# Side-chain changes in an antibody Fv against a Gordonia transporter

Target, a Gordonia transporter or one domain of it: MKLSIRNQLAGEVVSVTLGAVNATIKVRLDGGDQIVTSSITKEAAEELGLAEGSRVFALVKASEVSIGVPD

Starting Fv: VH: QVQLQQSGPRLVRPSQTLSLTCAISGDSISNEDDDWSWIRQSPSRGLEWLGRTYLMGSVRNYYAVSVKSRITVNPDTSRNQFTLQLNSVTPEDTALYYCARSLGFSGSYPTFDYWGQGTLVTVSS VL: QSALTQPASVSGSPGQSITISCTGTSSELATNARFSWYQQHPDKAPKVLLYDVSKRPSGVSSRFSGSKSGNTASLTISGLQAEDQADYHCSSQLKGFRLVFGGGTKLTVL

Modelled complex:
């Protein structure tokens, strides 16, 4: 599958937290210890088989990446 | 086709180090989608996962709590193989040792889809 | 003792269906842990039957099916045949990026 999403960040799942209808997925990015957090449906987390150690891509549209500058 | 070929001594004395090698063909140890495990089997404990190694930017290793203080699993990218070292062995480490590949990508992890031929290691004086 | 509990043995007659359970605890299993199942005949390495709870690799009969409820996975074998007599092992993820196998189940086909 080819995707138009510009930011395709390889990583592995380090935590899954299941809420009533949502799941919070934390992904440790390849090459370091940076963590990206995703909120998806509980159903999607099950269908995708997301659990600790699963290899994934974190997908973020360019327009959804904000830049902050520290003081 | 993926094949895992094991080698190493079959008799080890107590207190010494058990060393085994698993040579990979048909796949690469550098493949970020897969990880590589050592598993042993004995009548008293059944199948026992010992540890795994994989490359995800850098080498990552995880080990079973029961052997964590004595085990090292090392990949060797130049020879396309990985090794098991288990220090300070006792007769309780006598078992049939397997190496195995597991698929690592989401929707497939963990799946031990290829296994080595097995090496029966006896720890005895 | 393994973090995954399986019955030590099960039996069935040719043509019947049987189910083998594999149960972990929430304190040890990774959240949303996935389960896989392996068949092992005497003197052979285990062979994967199911992964990701219920998926079959190419070449595995549709007589093998899997499901999960909470921390319990189930392997169901329908239409039992003599060659199904073997040991069956489950596997899953523990917290801390560790893996585990169940104690194994010996299936006897009578």
């Amino acid at each position: 599958m080819k995707l138009s999403i510009r930011n395709q960040l390889a990583g592995e799942v380090v935590s899954v937290t299941l809420g009533a209808v949502n799941a919070t997925i934390k992904v440790r990015l390849d090459g370091g210890d940076q963590i990206v957090t995703s909120s998806i449906t509980k159903e999607a987390a099950e269908e995708l088989g997301l659990a600790e150690g699963s290899r994934v891509f974190a997908l973020v549209k360019a327009s959804e990446v904000s830049i902050g500058v520290p003081d | 086709q993926v094949q895992l070929q094991q080698s190493g001594p079959r008799l080890v004395r107590p207190s010494q180090t058990l060393s085994l090698t698993c040579a990979i063909s048909g796949d690469s140890i550098s493949n970020e989608d897969d990880d590589w495990s050592w598993i042993r089997q004995s009548p008293s404990r059944g199948l026992e996962w010992l540890g795994r190694t994989y490359l995800m930017g850098s080498v990552r290793n995880y080990y079973a709590v029961s052997v964590k203080s004595r085990i090292t699993v090392n990949p060797d990218t130049s020879r396309n193989q990985f090794t098991l070292q288990l220090n300070s062995v006792t007769p309780e480490d006598t078992a049939l040792y397997y190496c195995a590949r597991s698929l690592g990508f989401s929707g497939s992890y963990p799946t031990f889809d290829y296994w080595g031929q097995g090496t029966l290691v006896t720890v005895s004086s | 003792q393994s973090a995954l509990t399986q019955p030590a043995s099960v039996s069935g007659s040719p043509g019947q269906s049987i189910t083998i359970s594999c149960t972990g605890t929430s304190s040890e299993l990774a959240t949303n842990a996935r389960f896989s199942w392996y068949q092992q005949h005497p003197d052979k390495a285990p062979k994967v039957l199911l992964y990701d709870v219920s998926k079959r690799p190419s070449g595995v009969s549709s007589r093998f099916s899997g499901s999960k409820s909470g921390n319990t996975a189930s392997l169901t074998i329908s239409g039992l045949q003599a060659e199904d007599q073997a040991d069956y092992h489950c596997s899953s993820q523990l917290k801390g990026f560790r893996l585990v196998f169940g104690g194994g189940t010996k299936l006897t086909v009578l």

The site comprised strand residues around Glu12, Arg28 and Gly53 to Phe57, the helix bearing Glu46 and Leu48, and loops around Asp30 and Glu52. Binder residues are marked VH or VL, and unmarked residues belong to the target. Numbering is sequential along each chain. All structures and binding outcomes here came from prediction, and none was measured.

## Step 1: VH F105W and VL G96R

VH F105W with VL G96R left predicted binding essentially unchanged. In CDR-H3, VH Phe105 had rested against Arg55 and Phe57, and the larger tryptophan also reached Val56. VL Arg96 kept the backbone hydrogen bond that glycine had made to Glu52. The starting Fv remained the working design.

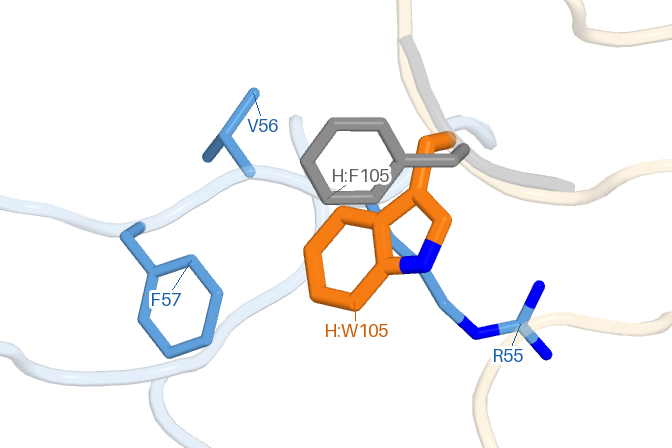
VH F105W beside Arg55, Val56 and Phe57, with the old side chain gray, the new one orange and target residues blue. Dashes in these pictures mark polar contacts in a single prediction; the discussion ignores those that don't recur across predictions.

## Step 2: VL R34G

Predicted affinity fell sharply with VL R34G. This CDR-L1 arginine had formed a salt bridge with Glu46 and lain against Gly49 and Ala51. Glycine has no side chain to do either, which probably explained why no reliable complex emerged. The arginine was retained.

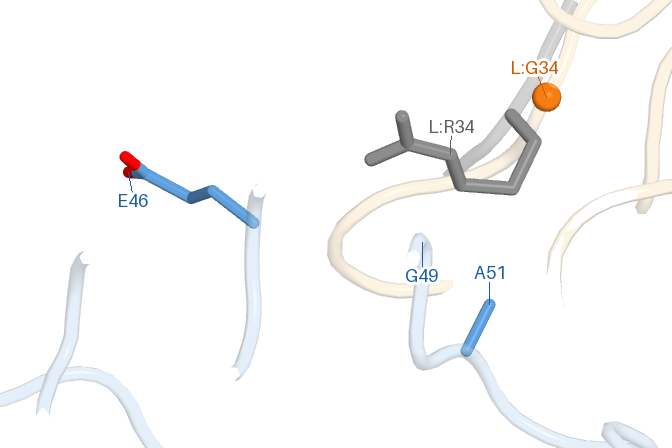
VL R34G with target Glu46, Gly49 and Ala51.

## Step 3: VH Y54N and VH M56I

Together, VH Y54N and M56I were predicted to impair binding severely and were dropped. In CDR-H2, VH Tyr54 had hydrogen-bonded to Glu12 and packed against it and Arg55, while VH Met56 touched Gly11, Asp30 and Arg55. The variant could not be placed with confidence. Asparagine lacks tyrosine's reach and isoleucine branches near the backbone, so either could have been responsible.

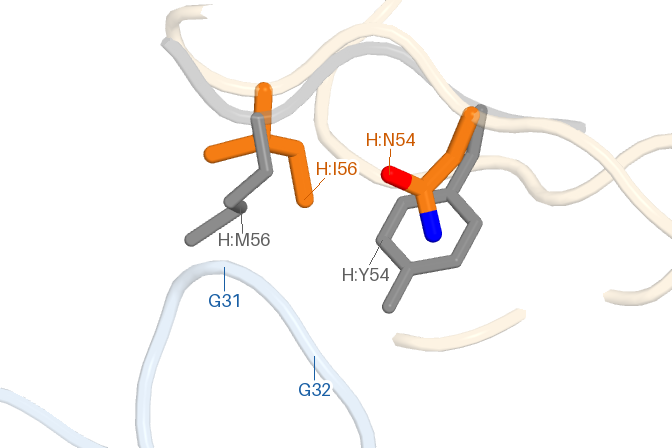
VH Y54N and M56I near Gly31 and Gly32, with the old binder laid onto the new pose.

## Step 4: VH R60M

VH R60M greatly reduced predicted binding and was not kept. The arginine had paired with Glu12 and lain against Arg28 despite their like charges. Methionine removed that possible repulsion, yet the pose became uncertain, suggesting that arginine's polar contacts outweighed it.

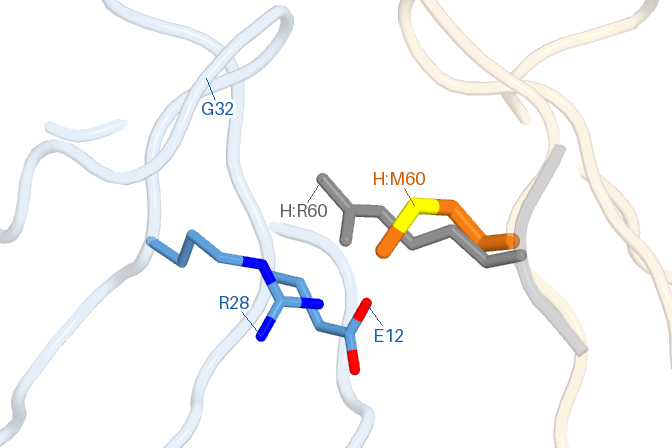
VH R60M with target Glu12, Arg28 and Gly32.

## Step 5: VH S106Q

Predicted affinity fell with VH S106Q. The CDR-H3 serine had hydrogen-bonded to the Leu48 backbone while its own main chain paired with that of Arg55. Glutamine is also polar but may have been too long for a position so close to the target backbone. No dependable pose was found, and serine stayed.

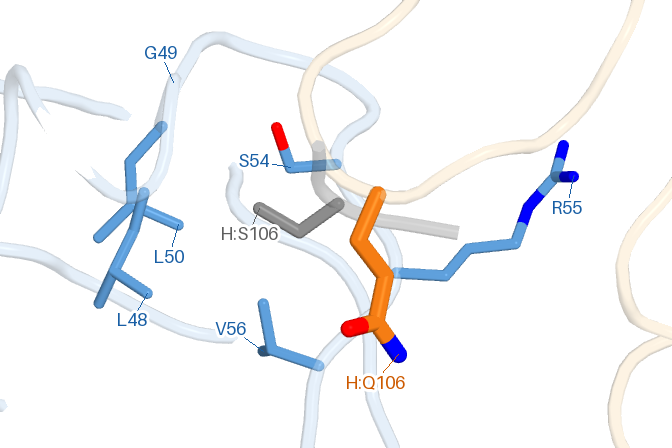
VH S106Q among Leu48 to Leu50 and Ser54 to Val56.

## Step 6: VH Y54R and VL A30R

The pair VH Y54R and VL A30R was predicted to be very damaging and was discarded. One arginine replaced the ring lying against Glu12 and Arg55, and the other replaced a small contact with Glu52. Both had an acidic partner in principle, but the binding mode was unresolved. Added bulk or repulsion from Arg55 may have interfered.

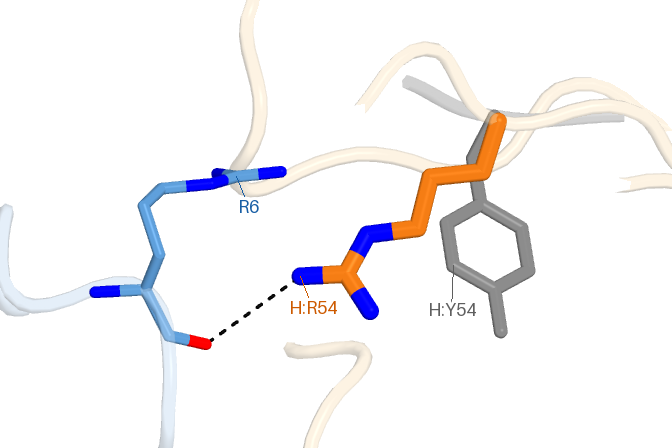
VH Y54R near target Arg6, with the old binder superimposed on the new pose.

## Step 7: VH S106K

VH S106K was predicted to impair binding, so the working design stood. Lysine removed the hydroxyl that had bonded to the Leu48 backbone and, like glutamine, gave no trustworthy pose. The similar results from a neutral and a charged side chain pointed to length as the likely problem.

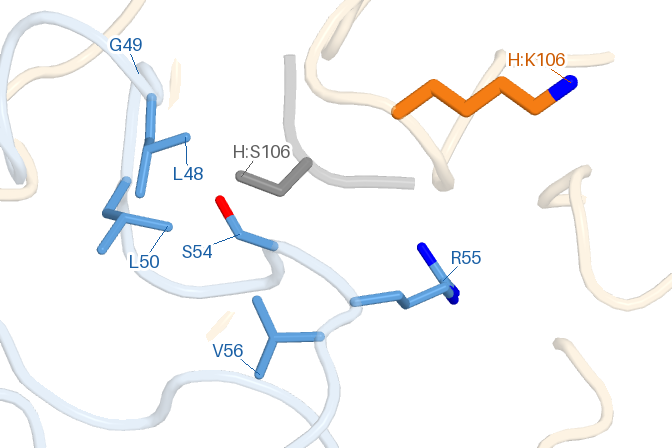
VH S106K among Leu48 to Leu50 and Ser54 to Val56.

## Step 8: VL F97P

With VL F97P, predicted affinity fell steeply, and the change was rejected. In CDR-L3, VL Phe97 had touched Val14, Glu52 and Gly53 and made a backbone hydrogen bond to Glu52. Proline restricts the main chain and has no amide hydrogen, so it may have distorted the loop. The model was too uncertain to confirm this.

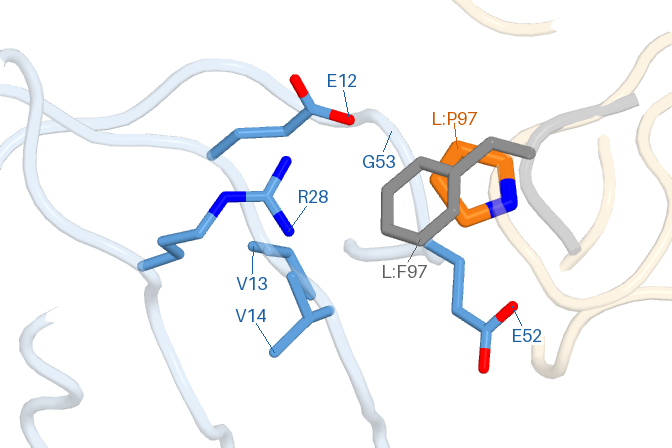
VL F97P with Glu12 to Val14, Arg28, Glu52 and Gly53.

## Step 9: VL A33I and VL R34Y

Predicted binding was much reduced by VL A33I with R34Y, and neither was kept. VL Ala33 had only grazed Ala51, whereas VL Arg34 supplied the salt bridge to Glu46. No convincing complex formed. Loss of that charge was a plausible cause, as in step 2, although the bulkier isoleucine could have contributed.

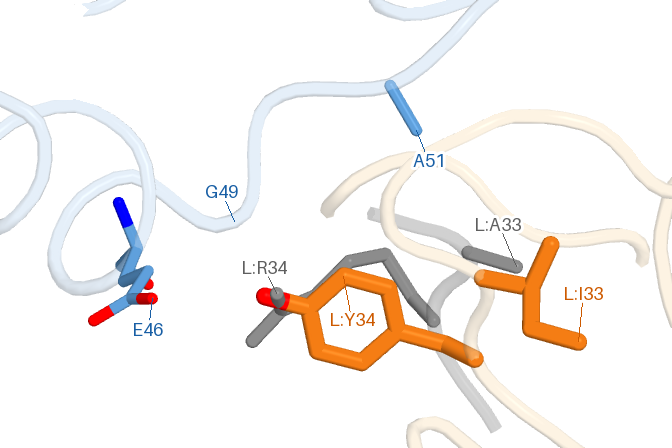
VL A33I and R34Y with Glu46, Gly49 and Ala51.

## Step 10: VH G57L and VL R34Y

Combining VH G57L with VL R34Y was predicted to be highly damaging. VH Gly57 had bonded to Asp30 through its backbone, possibly in a shape that leucine adopts poorly. The arginine facing Glu46 was also gone again, so the leucine's own effect could not be judged. The pose was unreliable, and both changes were dropped.

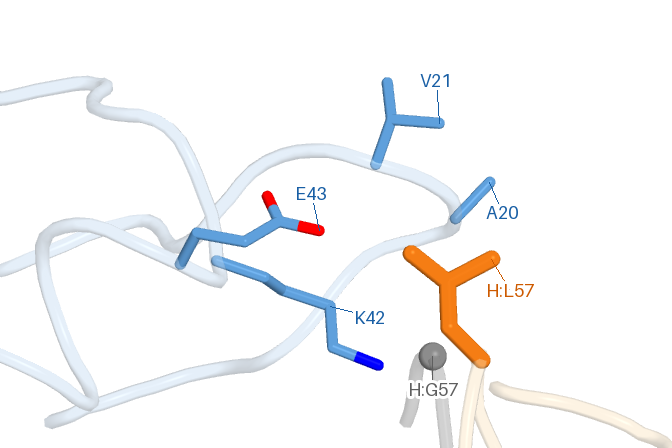
VH G57L near Ala20, Val21, Lys42 and Glu43, with the old binder laid onto the new pose.

## Step 11: VL T31M and VL F97Y

VL T31M and F97Y together lowered predicted affinity sharply and were set aside. VL Thr31 had sat against Val16 and Leu18, and VL Phe97 against Val14, Glu52 and Gly53. Both replacements were larger, so crowding was possible, but no firm pose was available to locate it.

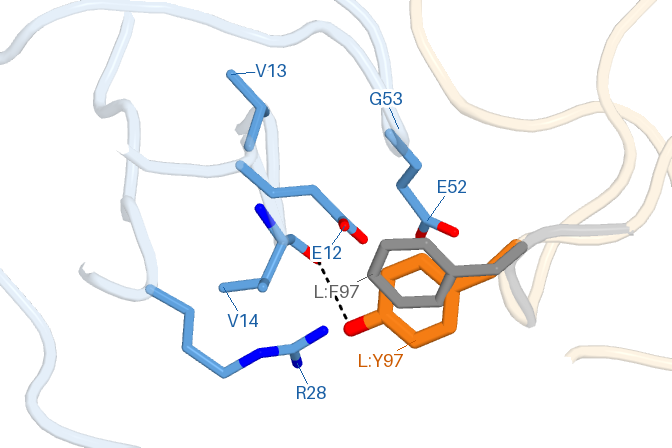
VL F97Y with Glu12 to Val14, Arg28, Glu52 and Gly53.

## Step 12: VH F105W

On its own, VH F105W was predicted to improve binding, and it entered the working design. The indole kept the contacts with Arg55 and Phe57 and added Val56, probably covering the strand more fully. VH Arg52 gained a salt bridge to Glu12 and VH Ser106 a hydrogen bond to the Arg55 backbone, while VL Phe97 lost its packing against Gly53. The comparison suggested that VL G96R had cancelled this benefit in step 1, for reasons the contacts did not show.

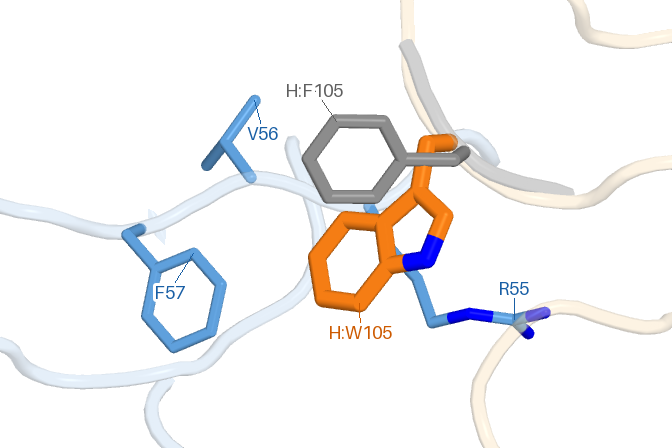
VH F105W with target Arg55, Val56 and Phe57.

## Step 13: VH E32W and VH M56N

Predicted affinity rose with VH E32W and M56N, and both were carried forward. In CDR-H1, VH Trp32 preserved the glutamate's backbone hydrogen bond to Arg55 and added packing against Asp30. VH Asn56 stayed against Asp30, giving up methionine's Arg55 contact and gaining a main-chain bond with Gly31. VH Tyr54 switched its hydrogen bond from Glu12 to Arg55. Removing a negative charge that had started near Asp30 may have helped, but neither change was tested alone.

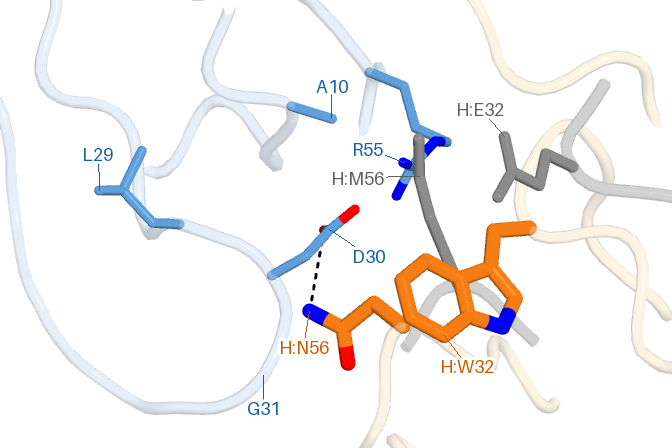
VH E32W and M56N with Ala10, Leu29 to Gly31 and Arg55.

## Step 14: VH S106H and VL K95N

VH S106H with VL K95N was predicted to impair binding heavily and was not adopted. The serine had been hydrogen-bonding to Ser54 and the Arg55 backbone, whereas histidine held no stable contact. The bonds from VH Tyr54 to Arg55 and VH Asn56 to Gly31 also disappeared. VL residue 95 merely brushed Glu52 before and after, making histidine the likelier cause.

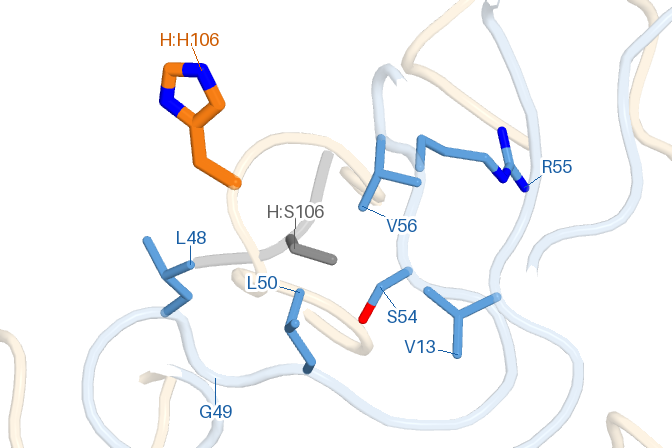
VH S106H with Val13, Leu48 to Leu50 and Ser54 to Val56.

## Step 15: VH Y109F and VL F97G

The combination of VH Y109F and VL F97G was predicted to be advantageous and joined the working design. VH Phe109 lay against Gly53 and Ser54 just as tyrosine had. VL Gly97 gave up the packing against Val14 and Glu52 and the backbone bond to Glu52, leaving only glancing contact.

Elsewhere, the VH Asp34 backbone bonded to Arg55, VH Arg52 bonded to the Gly53 backbone, and VH Tyr54 returned its hydrogen bond to Glu12. VH Trp32 lost its packing against Asp30, and VH Asn56 its bond to Gly31. The smaller residues may have let the interface resettle, though their separate roles were unknown.

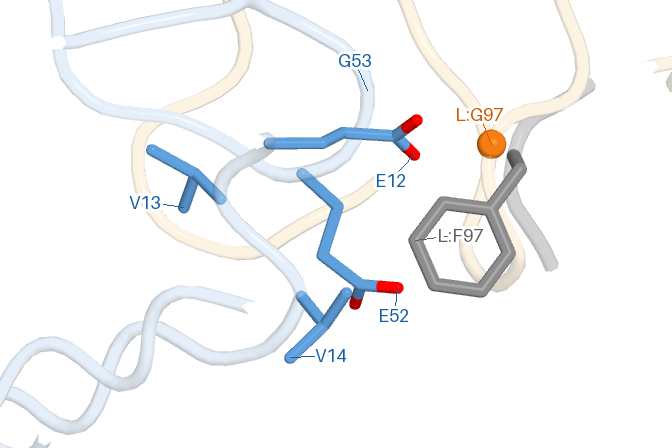
VL F97G with Glu12 to Val14, Glu52 and Gly53.

## Step 16: VH R60S and VH F109I

Predicted affinity fell a long way with VH R60S and F109I, and both were rejected. VH Arg60 had by now been lying against Arg28, bonding to the Gly32 backbone and forming a salt bridge with Asp33. Serine scarcely reached Glu12 and Arg28. VH Ile109 kept the Ser54 contact but lost Gly53, and the salt bridge from VL Arg34 to Glu46 also broke. The lost arginine probably mattered, given step 4.

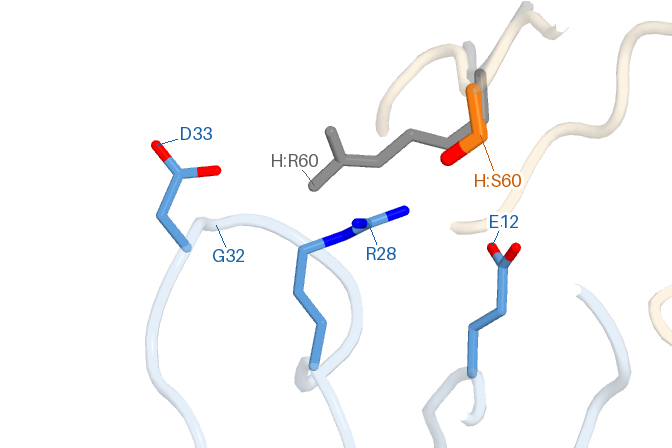
VH R60S with Glu12, Arg28, Gly32 and Asp33.

## Step 17: VH W105G

VH W105G reduced predicted binding. The broad contact with Arg55, Val56 and Phe57 shrank to a faint touch on Arg55, and VH Ser106 traded its side-chain bonds to Ser54 and Arg55 for one to the Leu48 backbone. New contacts from VH Trp32 to Val56 and VH Arg52 to Glu12 apparently did not compensate. Tryptophan was retained.

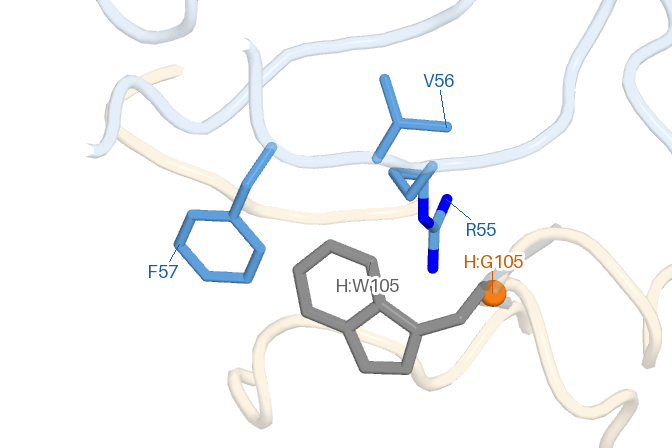
VH W105G with target Arg55, Val56 and Phe57.

## Step 18: VH W105M and VL R34K

VH W105M with VL R34K was predicted to be severely damaging, and the working design stood. Flexible methionine found no lasting contact where the indole had covered Arg55 to Phe57. VL Lys34 touched Gly49 and bonded to its backbone, but lost arginine's salt bridge and hydrogen bond to Glu46. VH Gly107 also lost its main-chain bond with Leu48. Conserving hydrophobicity and charge was apparently not enough for this pair.

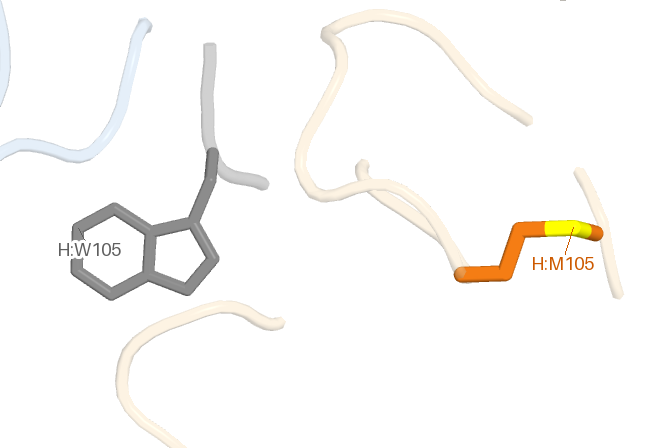
VH W105M with the old binder laid onto the new pose and no target residue close enough to draw.

## The resulting design

The best design was the one from step 15, carrying VH E32W, M56N, F105W and Y109F with VL F97G. Its predicted binding was greatly improved over the start, and its interface was modelled with confidence.

Final Fv: VH: QVQLQQSGPRLVRPSQTLSLTCAISGDSISNWDDDWSWIRQSPSRGLEWLGRTYLNGSVRNYYAVSVKSRITVNPDTSRNQFTLQLNSVTPEDTALYYCARSLGWSGSFPTFDYWGQGTLVTVSS VL: QSALTQPASVSGSPGQSITISCTGTSSELATNARFSWYQQHPDKAPKVLLYDVSKRPSGVSSRFSGSKSGNTASLTISGLQAEDQADYHCSSQLKGGRLVFGGGTKLTVL

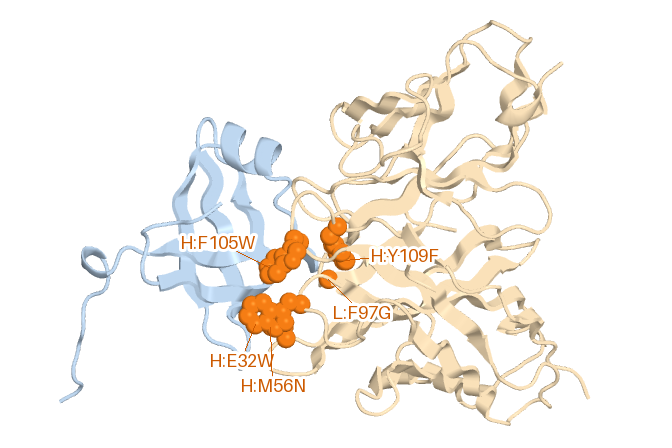
The whole final complex, with the target pale blue, the binder pale orange and side chains that differ from the start as orange spheres.

## What this target wants from a binder

The predictions favored a CDR-H3 lying closely along the Gly53 to Phe57 strand, with main-chain bonds from VH Gly104 and VH Ser106 to Arg55 and from VH Gly107 to Leu48. VH position 105 favored a broad aromatic, with tryptophan beating phenylalanine and glycine in single changes. VH position 106 favored the small, polar serine.

Arginine was preferred at VL 34, facing Glu46, and at VH 60, which lay against Arg28 and reached Glu12 or Asp33. VH Tyr54 spanned Glu12 and Arg55 and appeared worth keeping, although it was replaced only in pairs. Support was likewise from pairs for tryptophan at VH 32, which ended against Phe57, asparagine at VH 56, bonded to Asp30, phenylalanine at VH 109 and glycine at VL 97.

The predictions disfavored longer side chains at VH 106, removal of the VH 105 ring, replacement of either arginine, and proline at VL 97. A contact in the starting model did not always mean a side chain was needed, since the VL Phe97 ring was removed in a step that raised predicted affinity.